# Designing an antibody Fv against a Paracoccus Hpt domain-containing protein

Target, an Hpt domain-containing protein from unclassified Paracoccus: MLDWGRIHELREEVGEDEFSLILDLFLDEVEGVVMRLAGREPARLASDLHFLVGCARNLGFRSFDRICVRSERLACNDRADEIRLDELIACYASSKRALFQGLQADQLGEGRWRA

Starting Fv, with heavy chain (HC) and light chain (LC) each numbered sequentially: VH: DVQLQESGPSLVKPSQTLSLTCSVTGDSVSKKLWSWIRKFPGNRLEYMGFVYKNILPYYNPSLKSRISITRDTSKNQYYLDLNSVTTEDTATYYCANRGKGYWGQGTLVTVSA VL: DIVLTQSPATLSVTPGNSVSLSCRASQSIGKHLHWYQQKSHESPRLLIKYASTLLSGIPSRFSGSGSGTDFTLSINSVETEDFGMYFCQQSNQLPLTFGGGTKLEIK

Here is the predicted structure of the unmutated complex.
């Protein structure tokens, strides 16, 4: 579901001191796009999914990356009606929960960094 | 040794676009968070925004649609564009990597008719 | 926006004496307060992060304290190289904001 190696790299790239602030901003931007997708506005669908692919890769949301890539392909091939937005939203929510659960365990000095 | 250097015009007319370049050495603009900050006459500092890769810009709401921060990884540079400037945009402009506390020397931009 | 109020605006001190600079936030920012020094014709330099953590290479005569809304930068036995502007800056929320500064000058 998550790539913790990438999440660690993100923390190093933006700075340990500002990681939580930048992470919250990053997630807020993603959630805004996800809500726009739920509104089913076809004119922005492919570009919004392309944005989400980039975000998923940078956040280390491995499962979300795969769903966004598949959905972007469908949008780009006139198969937008086959996109499972409910599955995409659920995957994002699960990924976000797993992220904060892992960060809280690490913050308590009992981190669960996985190889 | 990370170094940042601002470049661009020192004088801009009202209603024009202010365009500045930050050249970075000793680190890569392709990663990390790169910011623009300005200091007005009278020593007031304003955080203008940042860019992180090509996918996460942040802009101070006070500048809203007037500001754009972009980067060119092949030149190891990042840029500030500020549209529709007025005399109130006269300031010293700094590029910065805020997480490490590295700032450029600053460049004074005067907006005057 | 979170407003940071620095006082005094100007602080005159004889080298060898100690001073304290104040920064007050308009709402609680926990320990997300940082201190910068800017000498004449130089760019700002980060001195202290998270209210009290001194950066590597900064002289130990500098210290910071406080949390919530009230923060203090202290300089024990001021040296001539310490004169200049001091700014506080918060990272509790966006937009990041700076205080108006305190000018530390020779008495």

All structures and binding outcomes here are computed predictions, and none has been tested experimentally.

## 1. HC Y52M + HC Y58M

Both tyrosines sit in CDR-H2. HC Y52 hydrogen-bonds to target R6 and E13 and rests against L10, V14 and F26, while HC Y58 touches target L25.

Predicted binding is far weaker, so the starting design remains the baseline. No reliable complex emerges. Methionine lacks both ring and hydroxyl, but this candidate cannot show which replacement matters.

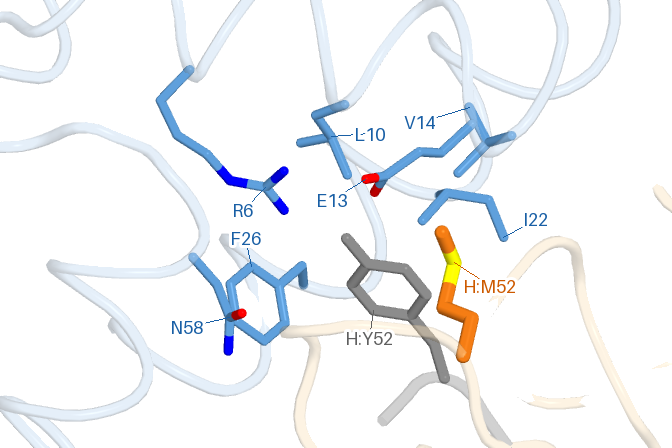
HC Y52M near target R6, L10, E13, V14 and F26, with the old side chain gray, the new one orange and target residues blue. Only one of the repeated predictions is pictured each time, with dashes for its possible hydrogen bonds; the text counts only contacts that most of the models share.

## 2. HC Y52G

This mutation removes the side chain linking target R6 and E13 to the neighboring hydrophobic patch.

The result is a large predicted loss, with no dependable binding arrangement. Glycine probably leaves a gap and may also loosen the loop.

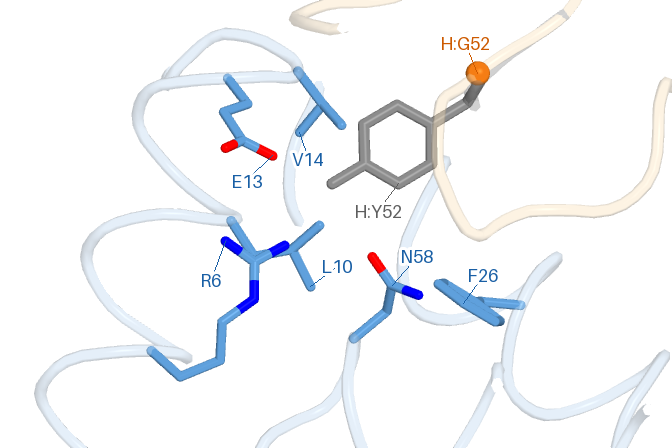
HC Y52G laid onto the earlier design's pose, near target R6, L10, E13, V14 and F26.

## 3. HC Y58H

A smaller, more polar ring replaces the tyrosine lying against target L25.

The candidate scores about level with the baseline and is not kept. Histidine still meets L25, suggesting that a flat ring suffices without the hydroxyl.

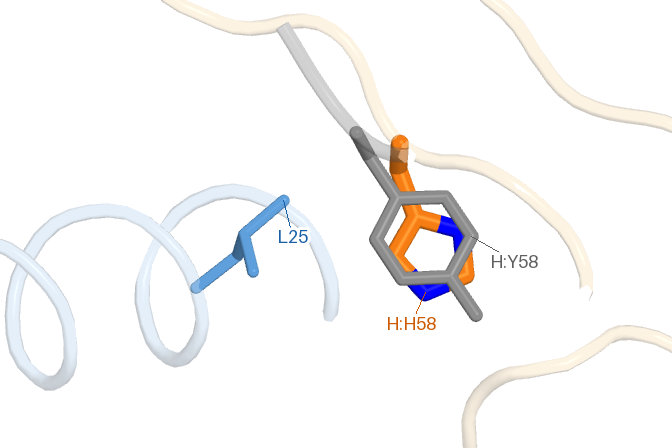
HC Y58H beside target L25.

## 4. HC G99N + LC S91F

HC G99, in CDR-H3, has no consistent target contact. LC S91, in CDR-L3, only grazes target L21.

The pair gives a predicted gain and becomes the baseline. HC N99 hydrogen-bonds to the backbone of target E12, and LC F91 lies against target D17 and E18. HC R98 stops packing against E18 but retains its salt bridge. Both larger side chains plausibly fill unused space, though their contributions cannot be separated.

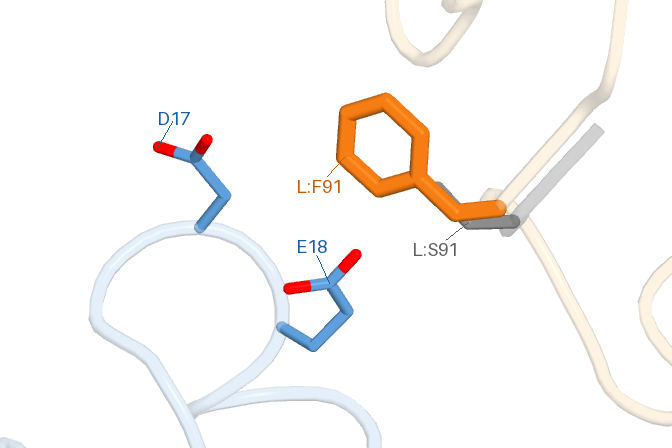
LC S91F beside target D17 and E18.

## 5. HC Y52M

Methionine is now tried alone at HC Y52, which bonds to target R6 and E13 and touches L10 and V14.

This is computed to be highly unfavorable, and the binder finds no convincing placement. A flexible hydrophobic chain apparently cannot replace a ring bearing a hydrogen-bonding group.

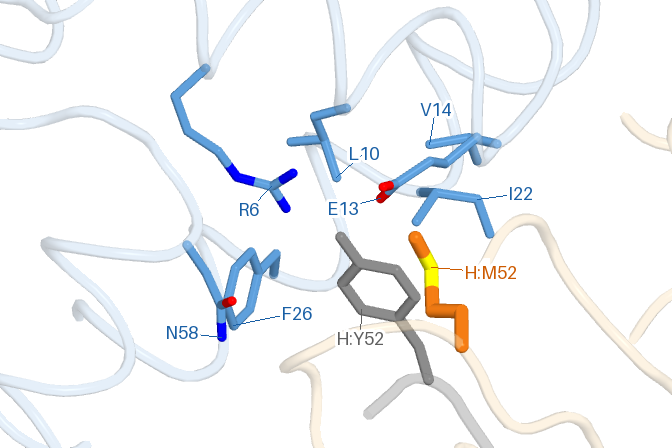
HC Y52M among target R6, L10, E13, V14 and F26.

## 6. HC P57T

HC P57 lies in CDR-H2 between the contact residues HC L56 and HC Y58, without steadily touching the target itself.

The mutation is expected to help and joins the baseline. Threonine makes no lasting contact either, so contacts do not explain the gain. Removing proline's backbone constraint may let the loop settle better.

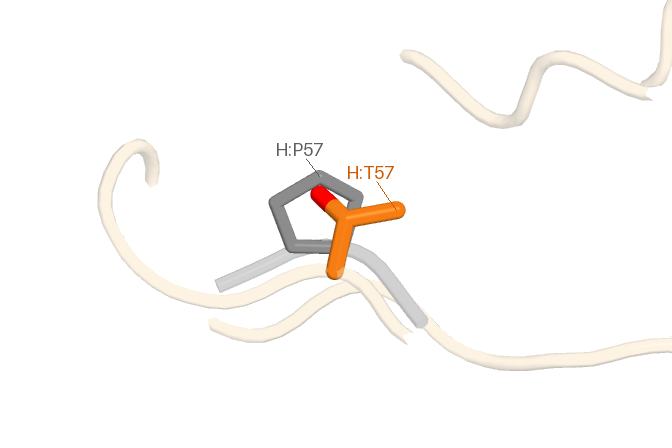
HC P57T, with no target residue close enough to draw.

## 7. HC R98V + HC N99G

In CDR-H3, HC R98 forms a salt bridge with target E18, and HC N99 bonds to the backbone of target E12.

Predicted binding is essentially unchanged, and the baseline stands. Both new residues merely brush E18, and LC F91 loses its contact with it. The original polar interactions seem to add little at this stage, unless the two mutations offset each other.

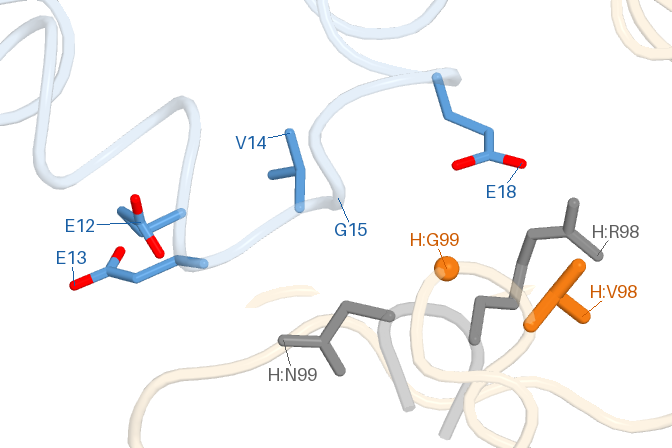
HC R98V + HC N99G near target E12, E13, V14, G15 and E18.

## 8. HC I55N + HC Y58R

HC I55, in CDR-H2, nestles against target F26, G54 and N58. HC Y58 covers target L25.

This candidate scores far below the baseline and yields no trustworthy complex. Polar and charged side chains probably suit this largely hydrophobic surface poorly, but either mutation could be responsible.

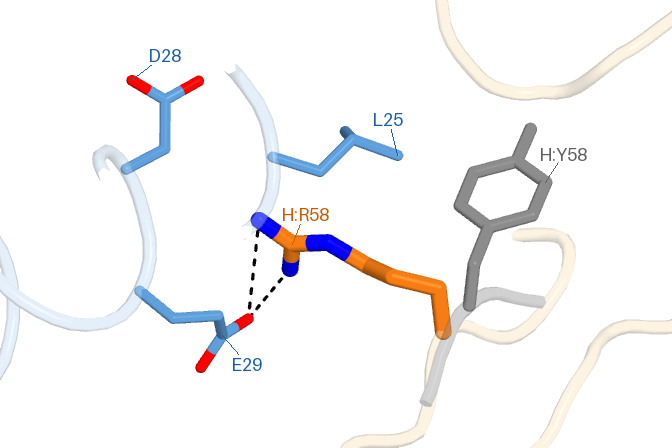
HC Y58R near target L25, D28 and E29.

## 9. HC Y58I

A branched aliphatic side chain replaces the ring against target L25.

A large predicted loss follows, with the binder's position left uncertain. Since histidine is tolerated here, a flat shape seems to matter more than hydrophobicity alone.

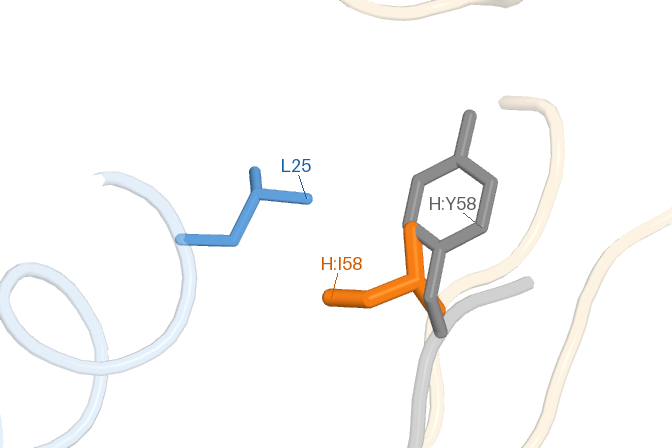
HC Y58I beside target L25.

## 10. HC L33S

HC L33, in CDR-H1, sits against target V14 and I22.

Predicted binding is weaker, and leucine stays. Serine only skims target E13, and LC L94 loses target L21. HC Y52 gains contact with target F26 and LC H34 bonds to target D17, but these apparently do not repay the lost hydrophobic packing.

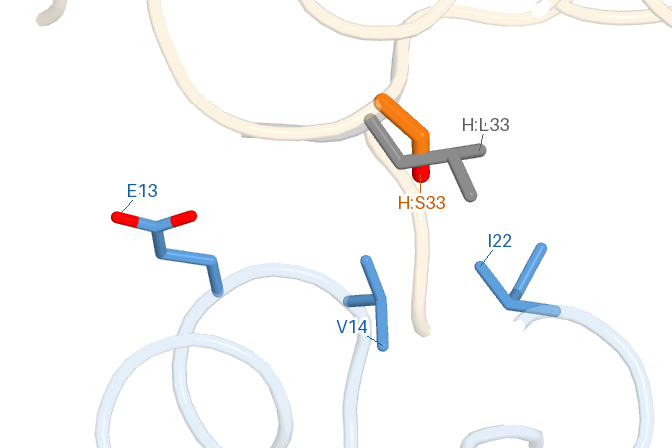
HC L33S near target E13, V14 and I22.

## 11. HC G101E

An acidic side chain is added at a CDR-H3 glycine with no regular target contact.

The predicted gain is large, making this the new baseline. HC E101 does not engage the target itself. However, HC R98 leaves target E18 for a salt bridge and backbone hydrogen bond with E12, plus packing against E13. HC N99 gives up its bond to E12. The glutamate probably acts indirectly by reorganizing the loop.

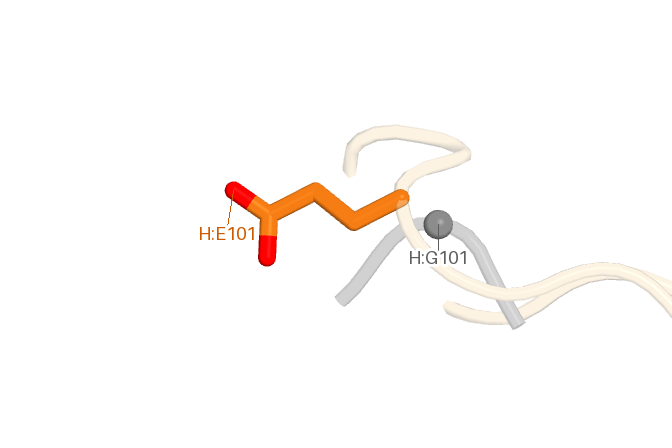
HC G101E, with no target residue within drawing range.

## 12. HC K100T

HC K100, in CDR-H3, forms a salt bridge with target E18 in the baseline.

Threonine is expected to hurt badly and is dropped. It holds no target contact, and HC R98 loses its interactions with target E12 and E13, although LC H34 gains a hydrogen bond to E18. Lysine likely both balances the acidic surface and steadies the loop.

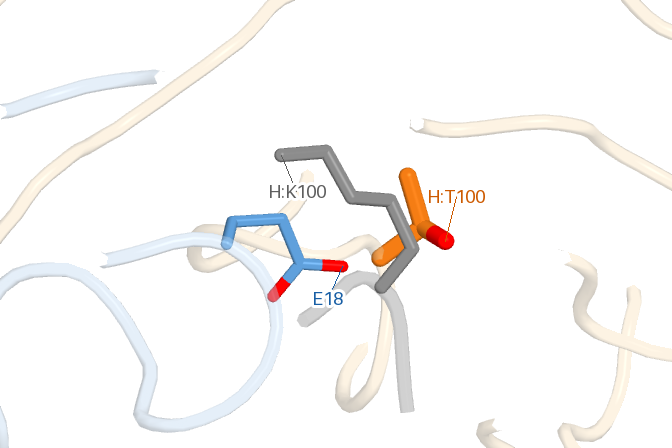
HC K100T near target E18.

## 13. HC-facing CDR-L3 position: LC Q89H

LC Q89 makes only marginal contact with target E18.

There is no clear predicted change, so glutamine remains. Histidine has no stable target contact, LC F91 loses E18, and LC Y50 shifts its hydrogen bond from the backbone of target D17 to the side chain. The position appears peripheral.

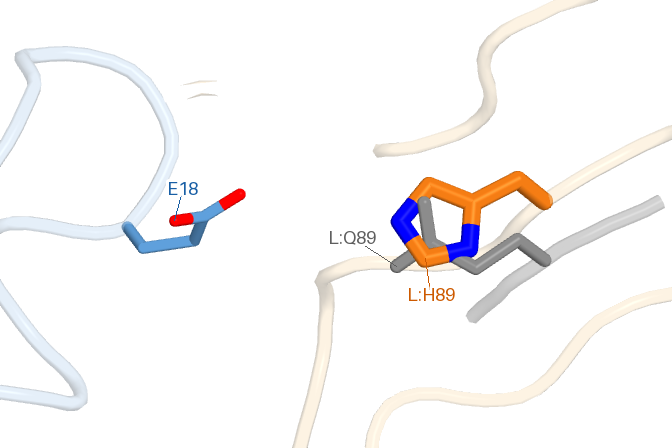
LC Q89H near target E18.

## 14. HC N99L + LC L96Y

HC N99 now touches target G15 and D17 and bonds to the D17 backbone. LC L96, in CDR-L3, lightly contacts target E18 and L21.

The pair is computed to be strongly unfavorable. LC Y96 bonds to E18 and presses against E18 and L21, but HC L99 retains only G15, and LC Y50 loses its bond to the D17 backbone. Those lost bonds may outweigh the new contacts, though neither mutation is isolated.

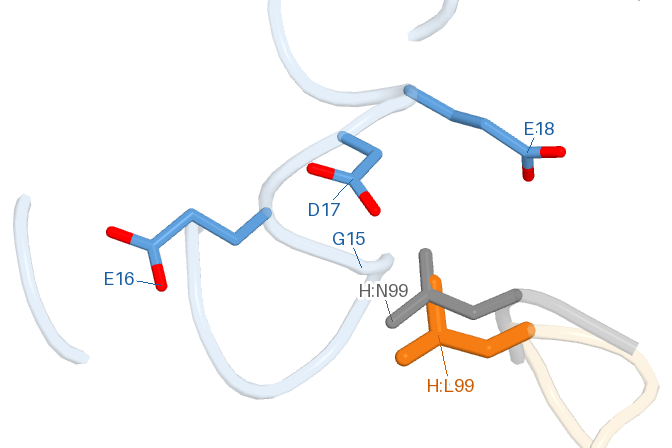
HC N99L near target G15, E16, D17 and E18.

## 15. HC Y52R

Arginine replaces the tyrosine that bonds to target R6 and E13 and packs against L10, E13 and V14.

Predicted binding is much weaker, and no well-defined complex forms. Arginine could pair with E13, but it would bring positive charge near R6 and probably fits the hydrophobic patch poorly.

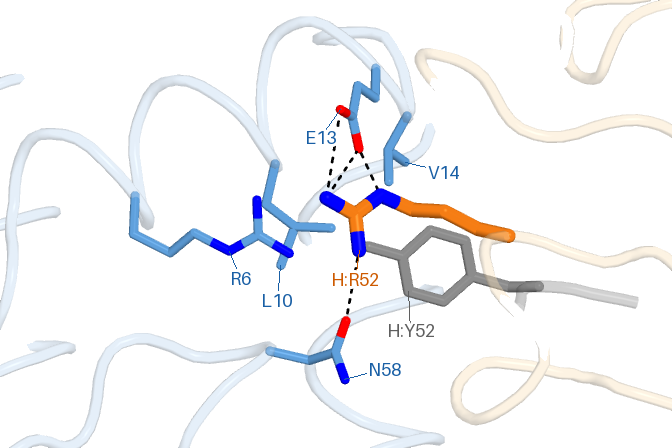
HC Y52R among target R6, L10, E13, V14 and N58.

## 16. LC Y50M + LC Q89M

LC Y50, in CDR-L2, leans on target D17 and bonds to its backbone. LC Q89 just reaches target E18.

The candidate roughly ties with the baseline and is not adopted. LC M50 preserves the packing without the hydrogen bond, and LC M89 remains marginal. That bond alone therefore seems dispensable.

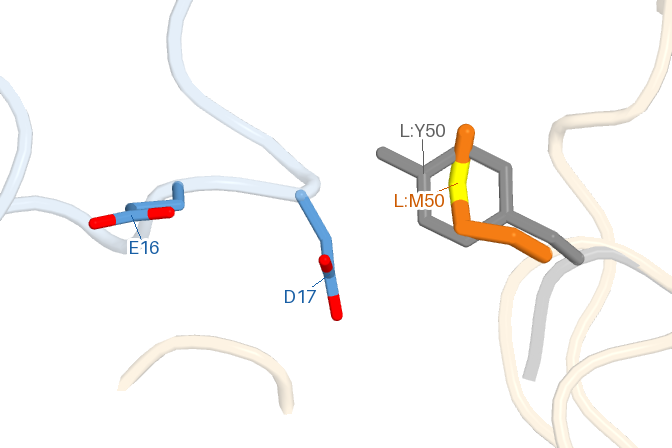
LC Y50M beside target E16 and D17.

## 17. HC N99W

A bulky ring replaces the asparagine that contacts target G15 and D17 and bonds to the D17 backbone.

It scores far below the baseline. Tryptophan lies against target E18 and I22 instead. HC K100 gains a salt bridge to D17 and LC H34 bonds to E18, but HC Y52 loses packing on target E13, HC R98 loses G15, and LC Y50 loses its D17 backbone bond. The bulk probably displaces neighboring contacts.

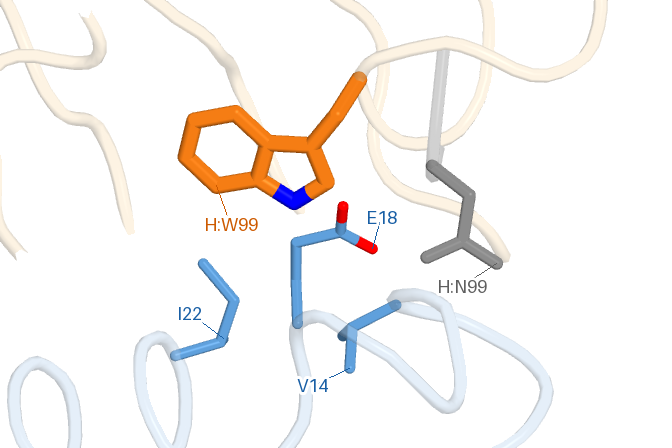
HC N99W near target V14, E18 and I22, with the old binder laid onto the new pose.

## Final design and what the predictions favor

The best design is candidate 11, carrying HC P57T + HC G99N + HC G101E + LC S91F. Its interface is confidently modelled, and its predicted binding is far stronger than at the start.

Final sequence: VH: DVQLQESGPSLVKPSQTLSLTCSVTGDSVSKKLWSWIRKFPGNRLEYMGFVYKNILTYYNPSLKSRISITRDTSKNQYYLDLNSVTTEDTATYYCANRNKEYWGQGTLVTVSA VL: DIVLTQSPATLSVTPGNSVSLSCRASQSIGKHLHWYQQKSHESPRLLIKYASTLLSGIPSRFSGSGSGTDFTLSINSVETEDFGMYFCQQFNQLPLTFGGGTKLEIK

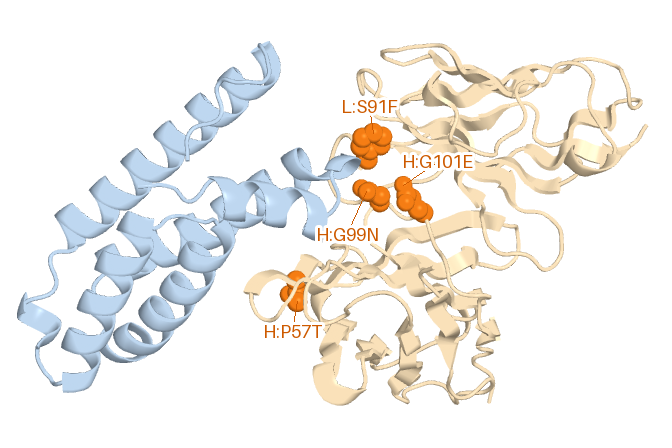
The final complex, with the target pale blue, the binder pale orange and mutated side chains as orange spheres.

On the target's hydrophobic helical face, the predictions favor tyrosine at HC 52, packing against L10 and V14 while bonding to R6 and E13. They also favor a flat ring at HC 58 over target L25, and leucine at HC 33 against target V14 and I22. HC F50, I55 and L56 extend this hydrophobic cover, but none is tested alone.

Along the target's acidic E12–E18 stretch, the favored arrangement pairs HC K100 with E18 and HC R98 with E12. A compact HC N99 meets the target backbone, and LC F91 lies over D17 and E18. HC T57 and E101 improve predicted binding without touching the target, probably through loop shape, while LC 50 and 89 appear tolerant.

The predictions argue against replacing HC Y52, losing the ring at HC 58, putting serine at HC 33, removing the charge at HC 100, or crowding HC 99 with a large hydrophobic side chain.